# Mutating a nanobody against a Desulfomicrobiaceae flavodoxin family protein

The target, a flavodoxin family protein from Desulfomicrobiaceae (possibly one domain of it): MELVLSLSPHKGGTTETLAAAVAGMRQARCLFLRDFHITPCRGCGACRQGVCPLAAGDDAEALFARVAAASRLIMVAPVYFYHVPALAKAWIDRAQTRYWSGPPAVASKPAAALLVAGRPRGEELFSGIVRTLRFFLPYLGFALGPVVGLRGVEGPGDLDACVWEAVRGGLAAWPHPEGG

The starting nanobody (VHH): QVQLVESGGGSVQAGGSLRLSCVASGDTLRLYAMGWFRQAPGKEREGVAALITRSGTAYYADSVKGRFTVSLDNAKNTVYLQMNSLKPEDTALYYCAADEVIDIYRGFLADFEYWGQGTQVTVSA

Here is the predicted structure of the unmutated complex.
């Protein structure tokens, strides 16, 4: 099953509108990170030789399990200060529990990302998110492929024909590997 | 880790045509956007034409629409710019650019990570 995951902390905003619309067009399931309780990793190290002490009290591991069960993944995220929102990074950091084993030997399930920024300018606006997702997603069995970065998008009304053309273009023939 | 090499620049009279080529080499499998920029003396570098590699969707600056065509040969990792009906105002150093991210602002590709060294196009009146 294809999964679209919104990383936005904000209900009803541009990111969630985009995520829901993409999921509808692709007949994918849509999940919203803000619906999950995530306590940030505290760096305690207990998960190296045991289970995370936070796992029984929140949804971080349950969400990892749901994402890892998907056959294809599209992440949709707003850009806050040149990165994902704090809630998203808190969830990503909880993958420490998977870090000690390394990623699966085969981590080739296709993933894509759609990144939404209000600012029109800024060098390397998306590169930090791309770096993080490229190294994080293999721990859930995915390899990051196309990324579409959308600048100057401040509300759902800014999801115009040009935005949709870029989204469809970036996902054209995806998830098939390039050259294959 | 990606290298871009432009060719095909030169001198031509107004009304003439040129075709620029840019060969990408190195770690090219994740290049999802490619295109052309230009910089005339004393001016800021500006976008000319670009495309999304997966779909071939092309974007053009208003000043070149109808005259220039960008295209991609995936088998050769080569992006082309066909420039027709050239004007003296098209005189510039033309750069190939590529990126792993399809970075869009107001219907044009806004930012690129990799750049070539440029090829000169000179259009005389």
């Amino acid at each position: 099953m294809e999964l679209v995951l919104s990383l936005s902390p904000h209900k009803g905003g541009t990111t969630e509108t985009l995520a829901a619309a993409v999921a509808g067009m692709r007949q994918a399931r849509c999940l919203f990170l803000r619906d999950f309780h995530i306590t940030p990793c505290r760096g305690c190290g207990a998960c190296r030789q045991g289970v995370c002490p936070l796992a029984a009290g929140d949804d971080a591991e349950a969400l990892f399990a749901r994402v890892a069960a998907a056959s294809r993944l599209i992440m949709v995220a707003p850009v806050y200060f040149y990165h994902v929102p704090a809630l998203a990074k808190a969830w990503i950091d909880r993958a420490q529990t998977r870090y000690w084993s390394g990623p699966p030997a085969v981590a080739s399930k296709p993933a894509a990302a759609l990144l939404v920024a209000g600012r029109p300018r800024g060098e390397e606006l998306f590169s930090g998110i791309v770096r993080t997702l490229r190294f994080f997603l293999p721990y859930l069995g995915f390899a990051l492929g196309p990324v579409v970065g959308l600048r100057g998008v401040e509300g759902p009304g800014d999801l115009d024909a040009c935005v949709w053309e870029a989204v469809r273009g970036g996902l054209a023939a995806w998830p098939h590997p390039e050259g294959g | 880790q990606v290298q871009l090499v432009e060719s095909g620049g030169g001198s031509v009279q107004a009304g003439g045509s040129l075709r620029l080529s840019c060969v990408a080499s190195g770690d090219t499998l994740r290049l999802y956007a490619m295109g052309w920029f230009r910089q005339a003396p004393g001016k800021e570098r500006e976008g000319v034409a670009a495309l999304i590699t997966r779909s071939g969707t092309a974007y053009y600056a208003d000043s070149v629409k109808g005259r220039f065509t960008v295209s991609l040969d995936n088998a050769k990792n080569t992006v082309y710019l066909q420039m027709n009906s050239l004007k003296p105002e098209d005189t510039a150093l033309y750069y190939c650019a590529a990126d792993e991210v399809i970075d869009i602002y107001r219907g044009f590709l806004a930012d690129f990570e990799y750049w070539g060294q440029g090829t000169q196009v000179t259009v005389s009146a």

The site centered on a target strand running from V147 to R151. In the starting model, the nanobody's CDR3 paired with this strand through backbone hydrogen bonds and formed salt bridges with target R134 and R151. CDR1 lay by target R134, G145 and P146, while CDR2 rested against the helix carrying target E165 and G169.

Residues are numbered sequentially along each chain, without an antibody numbering scheme. All structures and binding effects described here were computed rather than measured. Each mutant was built on and compared with the current lead, initially the starting nanobody.

## E100W

E100W was expected to reduce affinity sharply. The CDR3 glutamate had formed a salt bridge with target R134, and with tryptophan there the nanobody could not be placed reliably. Losing the charge pair and adding a bulky ring were both plausible causes.

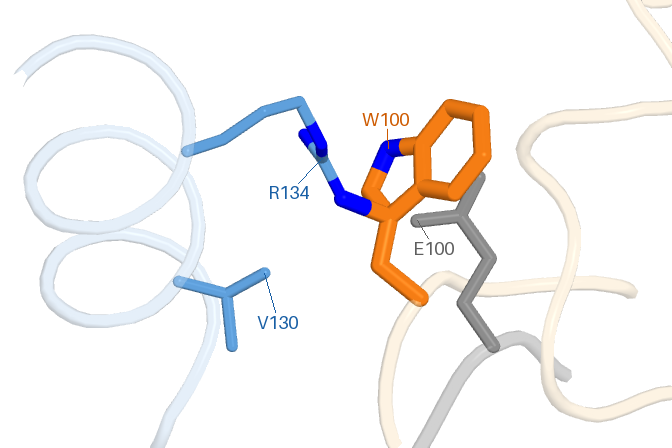
E100W is shown near target V130 and R134, with the old side chain gray, the new one orange and target residues blue. Dashes in these pictures mark polar contacts in a single prediction; only those that persist from model to model count as bonds in the text.

## I102T

The modelled interaction got much weaker with I102T. Binder I102 had hydrogen-bonded to the backbone of target V147 and G149 while resting against V148, but the mutant had no dependable binding geometry. Threonine keeps the branched shape yet is smaller and polar, so the strand pairing may have needed hydrophobic support.

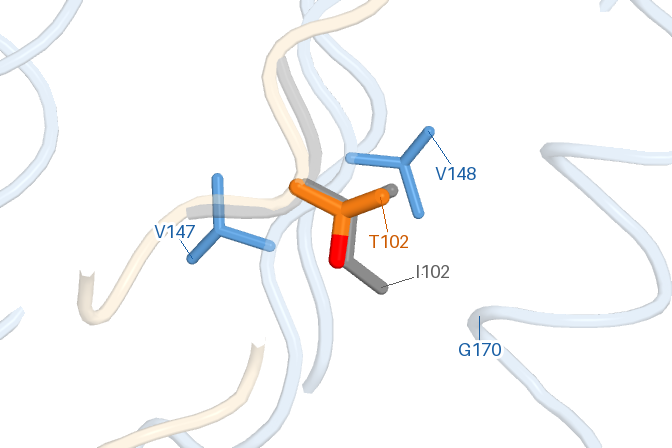
I102T is shown with target V147, V148 and G170.

## D103R

D103R came out behind in the prediction. The aspartate had touched target F126 and paired with R151, whereas arginine only grazed these residues, E123 and G149. Binder R30, R54 and V101 also lost contacts. Placing a positive charge beside target R151 probably unsettled the loop.

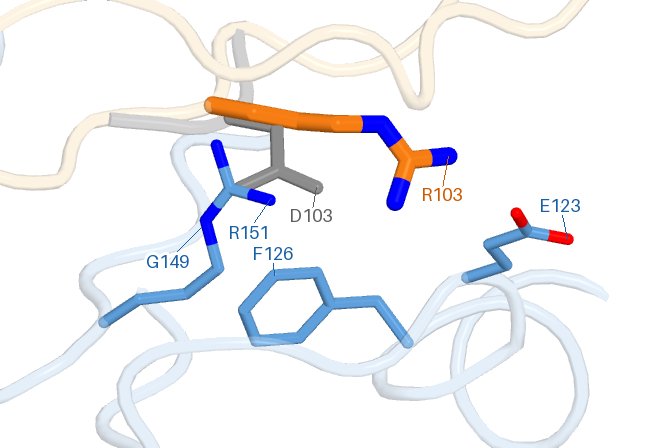
D103R appears among target E123, F126, G149 and R151.

## R30W

In CDR1, R30W was computed to be unfavorable. The arginine had lain against target R134 despite their like charges. Tryptophan removed that repulsion but merely brushed target L144 and G145, and binder R54 lost its contact with target P146. The lost packing seemed to outweigh any electrostatic relief.

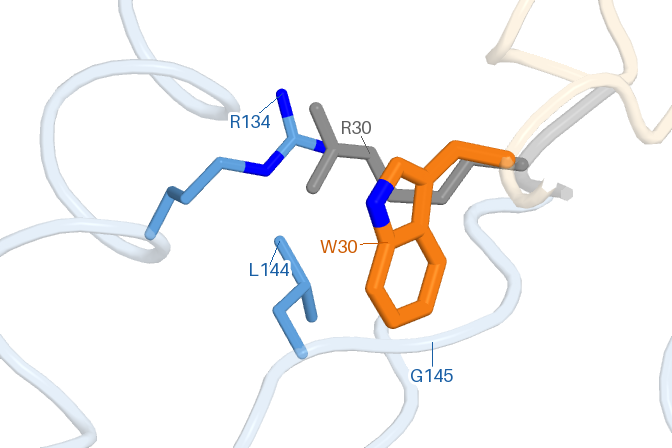
R30W is drawn with target R134, L144 and G145.

## E100D

E100D weakened the modelled interaction. Aspartate kept the salt bridge to target R134, so the contacts did not explain the drop. Its side chain is one methylene shorter and may have reached the arginine with poorer geometry.

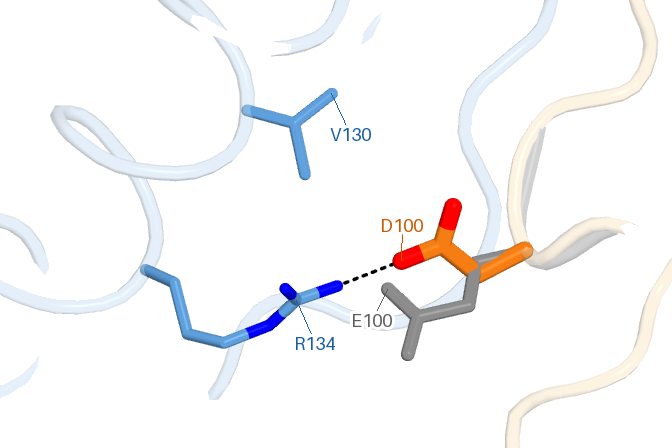
E100D is shown beside target V130 and R134.

## R54T/I102L

R54T/I102L fell far behind in the prediction. Binder R54 had contacted target P146 and W174 and hydrogen-bonded to the A172 backbone; threonine only leaned on target A173. Leucine preserved the strand pairing and the contact with target V148, but binder S55, T57 and D111 each lost an interaction. CDR2 appeared to have loosened, though neither mutation was tested alone.

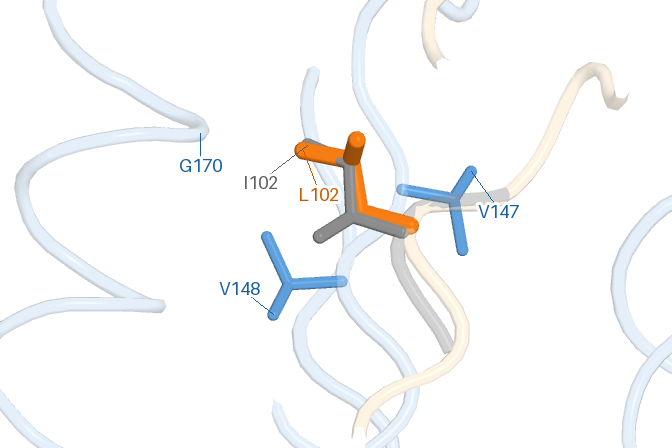
The I102L mutation of this pair is shown with target V147, V148 and G170.

## G107L

A large loss of affinity was predicted for G107L. The CDR3 glycine had only skimmed target C162, and the leucine mutant gave no trustworthy complex. Glycine takes little room and permits unusual backbone angles, either of which might have mattered for the loop's shape.

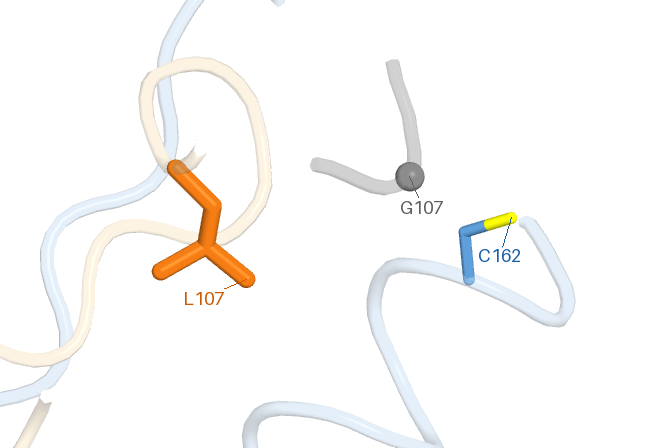
G107L, laid onto the earlier design's pose, is shown near target C162.

## D103E

D103E left predicted affinity about the same and was not kept. Glutamate retained both the contact with target F126 and the salt bridge to R151. Elsewhere, gains such as binder I104 meeting target L150 came with losses such as binder V101 leaving target F126. The position apparently had room for a longer side chain.

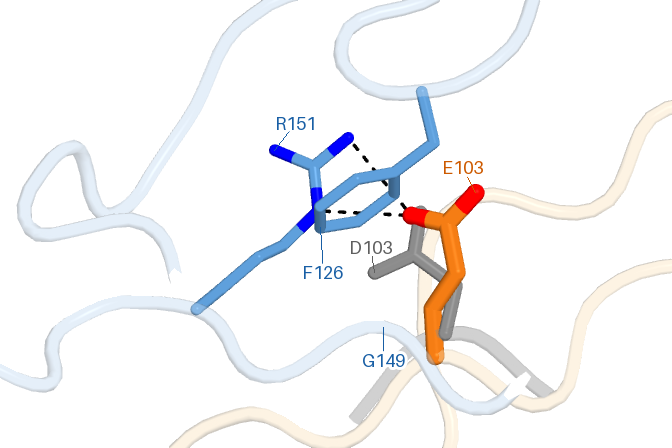
D103E appears with target F126, G149 and R151.

## R30W/I102V

R30W/I102V was computed to be strongly unfavorable. The original residues had contacted target R134 and the V147–G149 stretch, respectively, but the mutant's placement was too uncertain to read. R30W alone had cost less, suggesting that trimming I102 added to the damage.

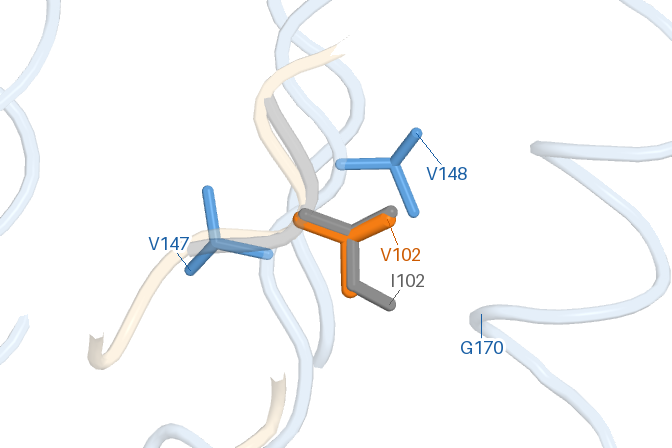
The I102V mutation of this pair is drawn beside target V147, V148 and G170.

## Y32R/V101I

Y32R/V101I came out roughly level in the prediction, so the starting nanobody remained the current lead. Arginine covered target G145 and P146 as tyrosine had. Isoleucine kept target F126 and traded V147 for S127 and V130, while binder R54 slipped off target P146. Contacts were redistributed without an evident net benefit.

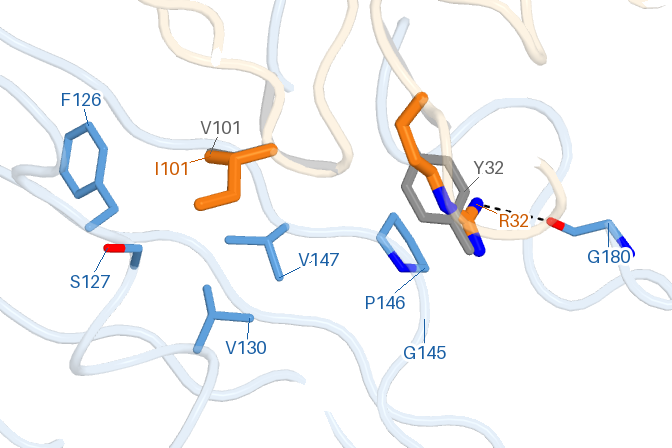
Y32R/V101I is shown with target residues including F126, S127, V130, G145, P146 and V147.

## R54N

R54N was expected to enhance affinity and became the current lead. Asparagine gave up the arginine's packing against target P146 and W174, kept the hydrogen bond to the A172 backbone and added one to the G170 backbone. A compact amide seemed well suited to the exposed backbone at this helix end.

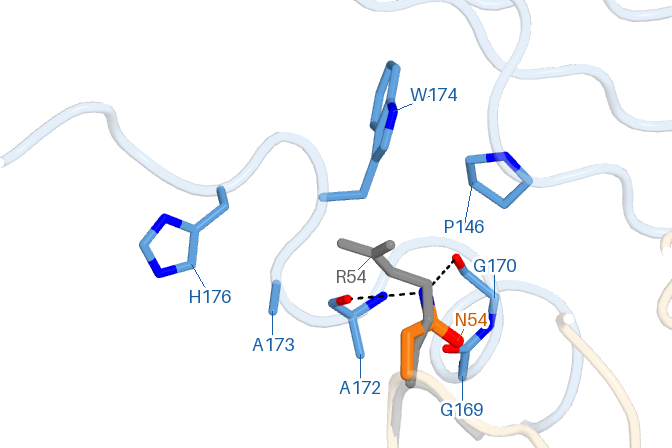
R54N appears among target P146, G169, G170, A172, A173, W174 and H176.

## Y32V

Added to the R54N lead, Y32V made the modelled interaction much weaker. Tyrosine had spanned target G145 and P146, but valine reached only P146. Arginine had covered both in the earlier neutral pair, so reach may have mattered more than aromaticity.

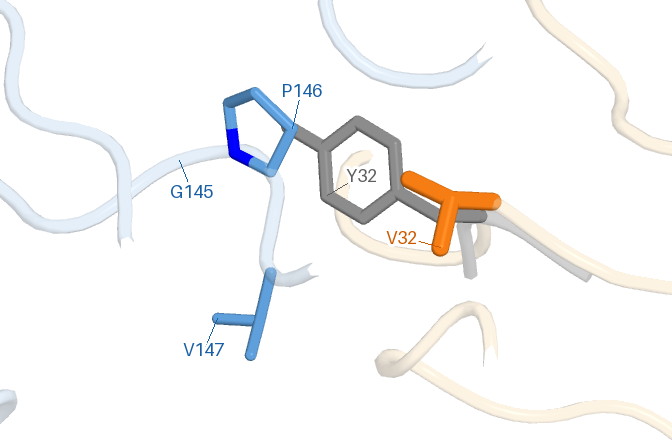
Y32V is shown with target G145, P146 and V147.

## G107F/D111R

G107F/D111R was expected to reduce affinity. Phenylalanine found no lasting target contact. Binder R111 formed a salt bridge with target E123, replacing the aspartate's bonds to target R151 and the E124 backbone. Binder Y105 and R106 gained contacts, but I104 lost its backbone pairing with target G149 and R151. That loss probably outweighed the gains, though either mutation could have caused it.

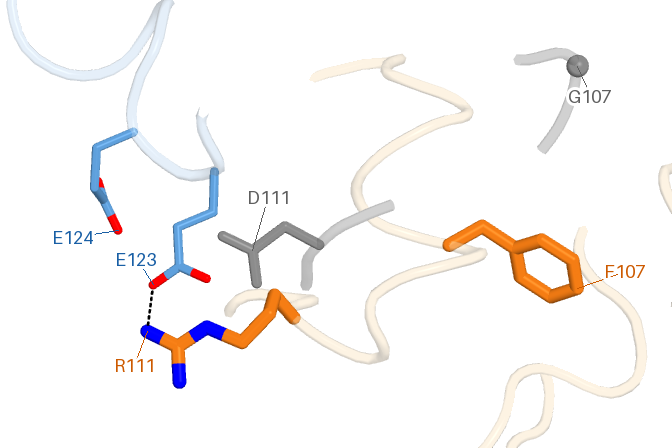
G107F/D111R is shown near target E123 and E124, with the old binder laid onto the new pose.

## I52Y

The prediction put I52Y behind the current lead. Tyrosine extended the isoleucine's contact with target G169 to G170, but binder S55 and T57 lost their hold on target G169 and E165. The larger ring may have propped CDR2 away from the helix.

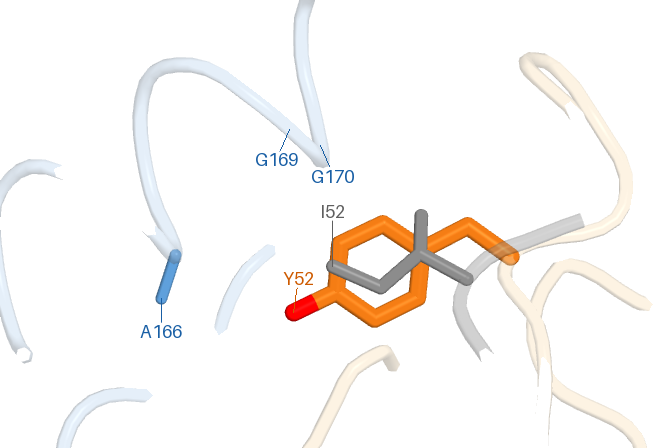
I52Y is drawn with target A166, G169 and G170.

## D103P/Y105A

D103P/Y105A was computed to be highly unfavorable. Proline lost the contact with target F126 and the R151 salt bridge, scarcely reaching G149. Alanine still touched target R151 but not P120 or G152, which tyrosine had covered. Both mutations stripped away interactions, and their shares of the loss could not be separated.

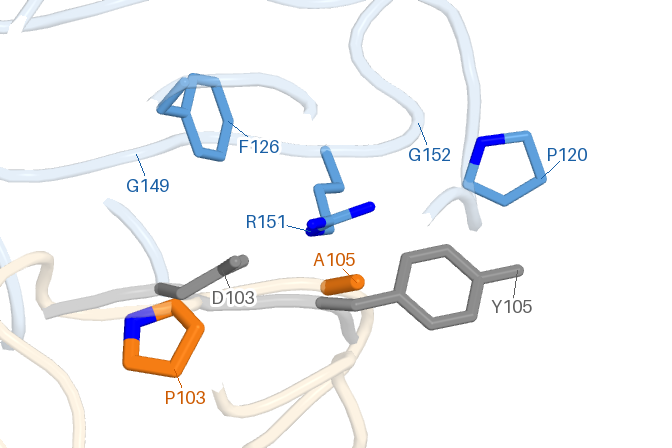
D103P/Y105A appears with target P120, F126, G149, R151 and G152.

## D103Q

The modelled interaction got stronger with D103Q, which joined R54N in the current lead. Glutamine stayed against target F126 and replaced the R151 salt bridge with a hydrogen bond. Binder I52 and Y59 gained contacts with target A166, and binder I104 with target L150, although binder V101 left target F126.

A negative charge was evidently not required here. Glutamate had offered similar reach without a gain, hinting that the neutral amide helped, but it had been tested before R54N was present.

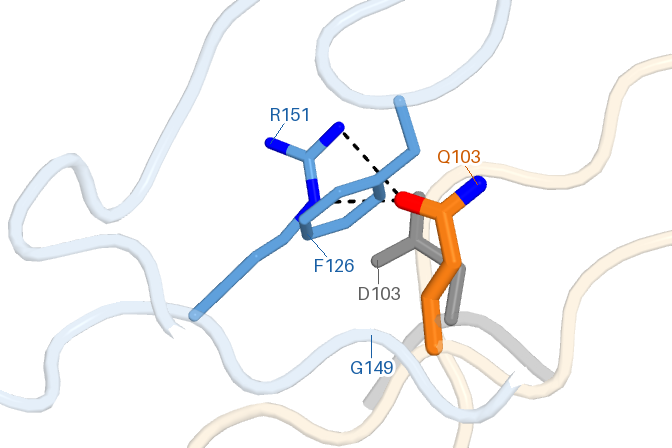
D103Q is shown beside target F126, G149 and R151.

## I104Y

I104Y made little difference to predicted affinity and was not carried forward. Tyrosine kept the backbone pairing and the contacts with target L150 and A166, adding C162 and V163. Meanwhile, binder I52 and Y59 lost their interactions with target A166, possibly cancelling the extra packing.

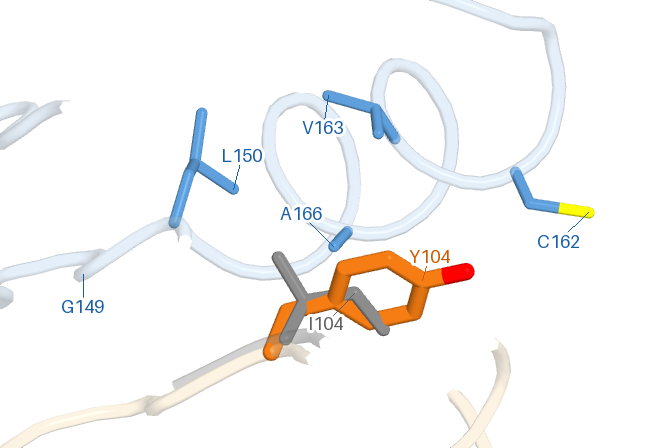
I104Y is drawn with target G149, L150, C162, V163 and A166.

## A110V/D111N

A110V/D111N came out ahead in the prediction and became the current lead. Valine lightly touched target R151, whereas alanine had made no consistent contact. Asparagine stayed against R151 but exchanged the salt bridge for a hydrogen bond to the backbone of target E123. A neutral amide may have suited a spot between oppositely charged target residues, although neither mutation could be credited alone.

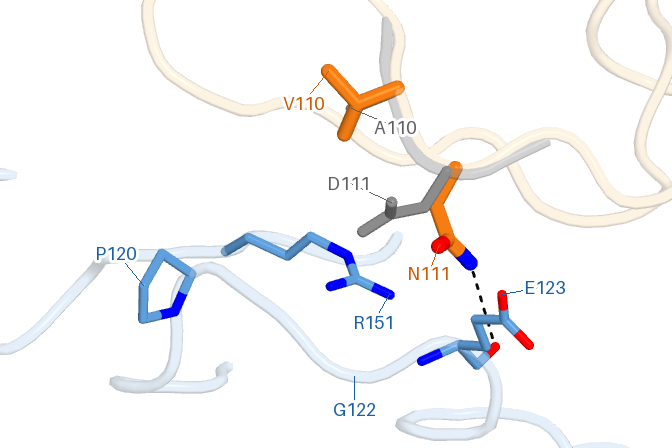
A110V/D111N is shown with target P120, G122, E123 and R151.

## R54N/D103Q/A110V/D111N

The best design overall carried R54N/D103Q/A110V/D111N. It came out far ahead of the starting nanobody in the prediction, with a confidently modelled interface.

Its sequence: QVQLVESGGGSVQAGGSLRLSCVASGDTLRLYAMGWFRQAPGKEREGVAALITNSGTAYYADSVKGRFTVSLDNAKNTVYLQMNSLKPEDTALYYCAADEVIQIYRGFLVNFEYWGQGTQVTVSA

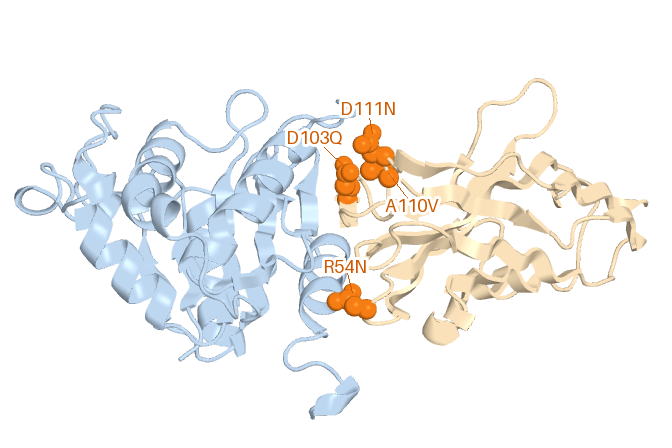
The whole final complex is shown with the target pale blue, the binder pale orange and the side chains changed by R54N/D103Q/A110V/D111N as orange spheres.

## What this target wants from a binder

The predictions favored a CDR3 that paired with the target's V147–R151 strand through binder positions 102 and 104. Isoleucine was preferred at 102, while 104 accepted isoleucine or tyrosine. Around this core, they favored binder E100 facing target R134 and a long side chain at 32 across target G145 and P146. The best design also retained R30 against target R134 and Y105 over target P120, R151 and G152.

The predicted gains involved neutral amides: asparagine at binder 54 for the helix-end backbone, glutamine at 103 for target R151, and asparagine at 111 together with valine at 110.

The predictions argued against shortening binder 32, 100 or 102, placing arginine at 103, combining proline at 103 with alanine at 105, or putting bulky replacements at 30, 52, 100 or 107. New contacts brought no predicted benefit when the strand pairing or CDR2's seat on the helix was lost in exchange.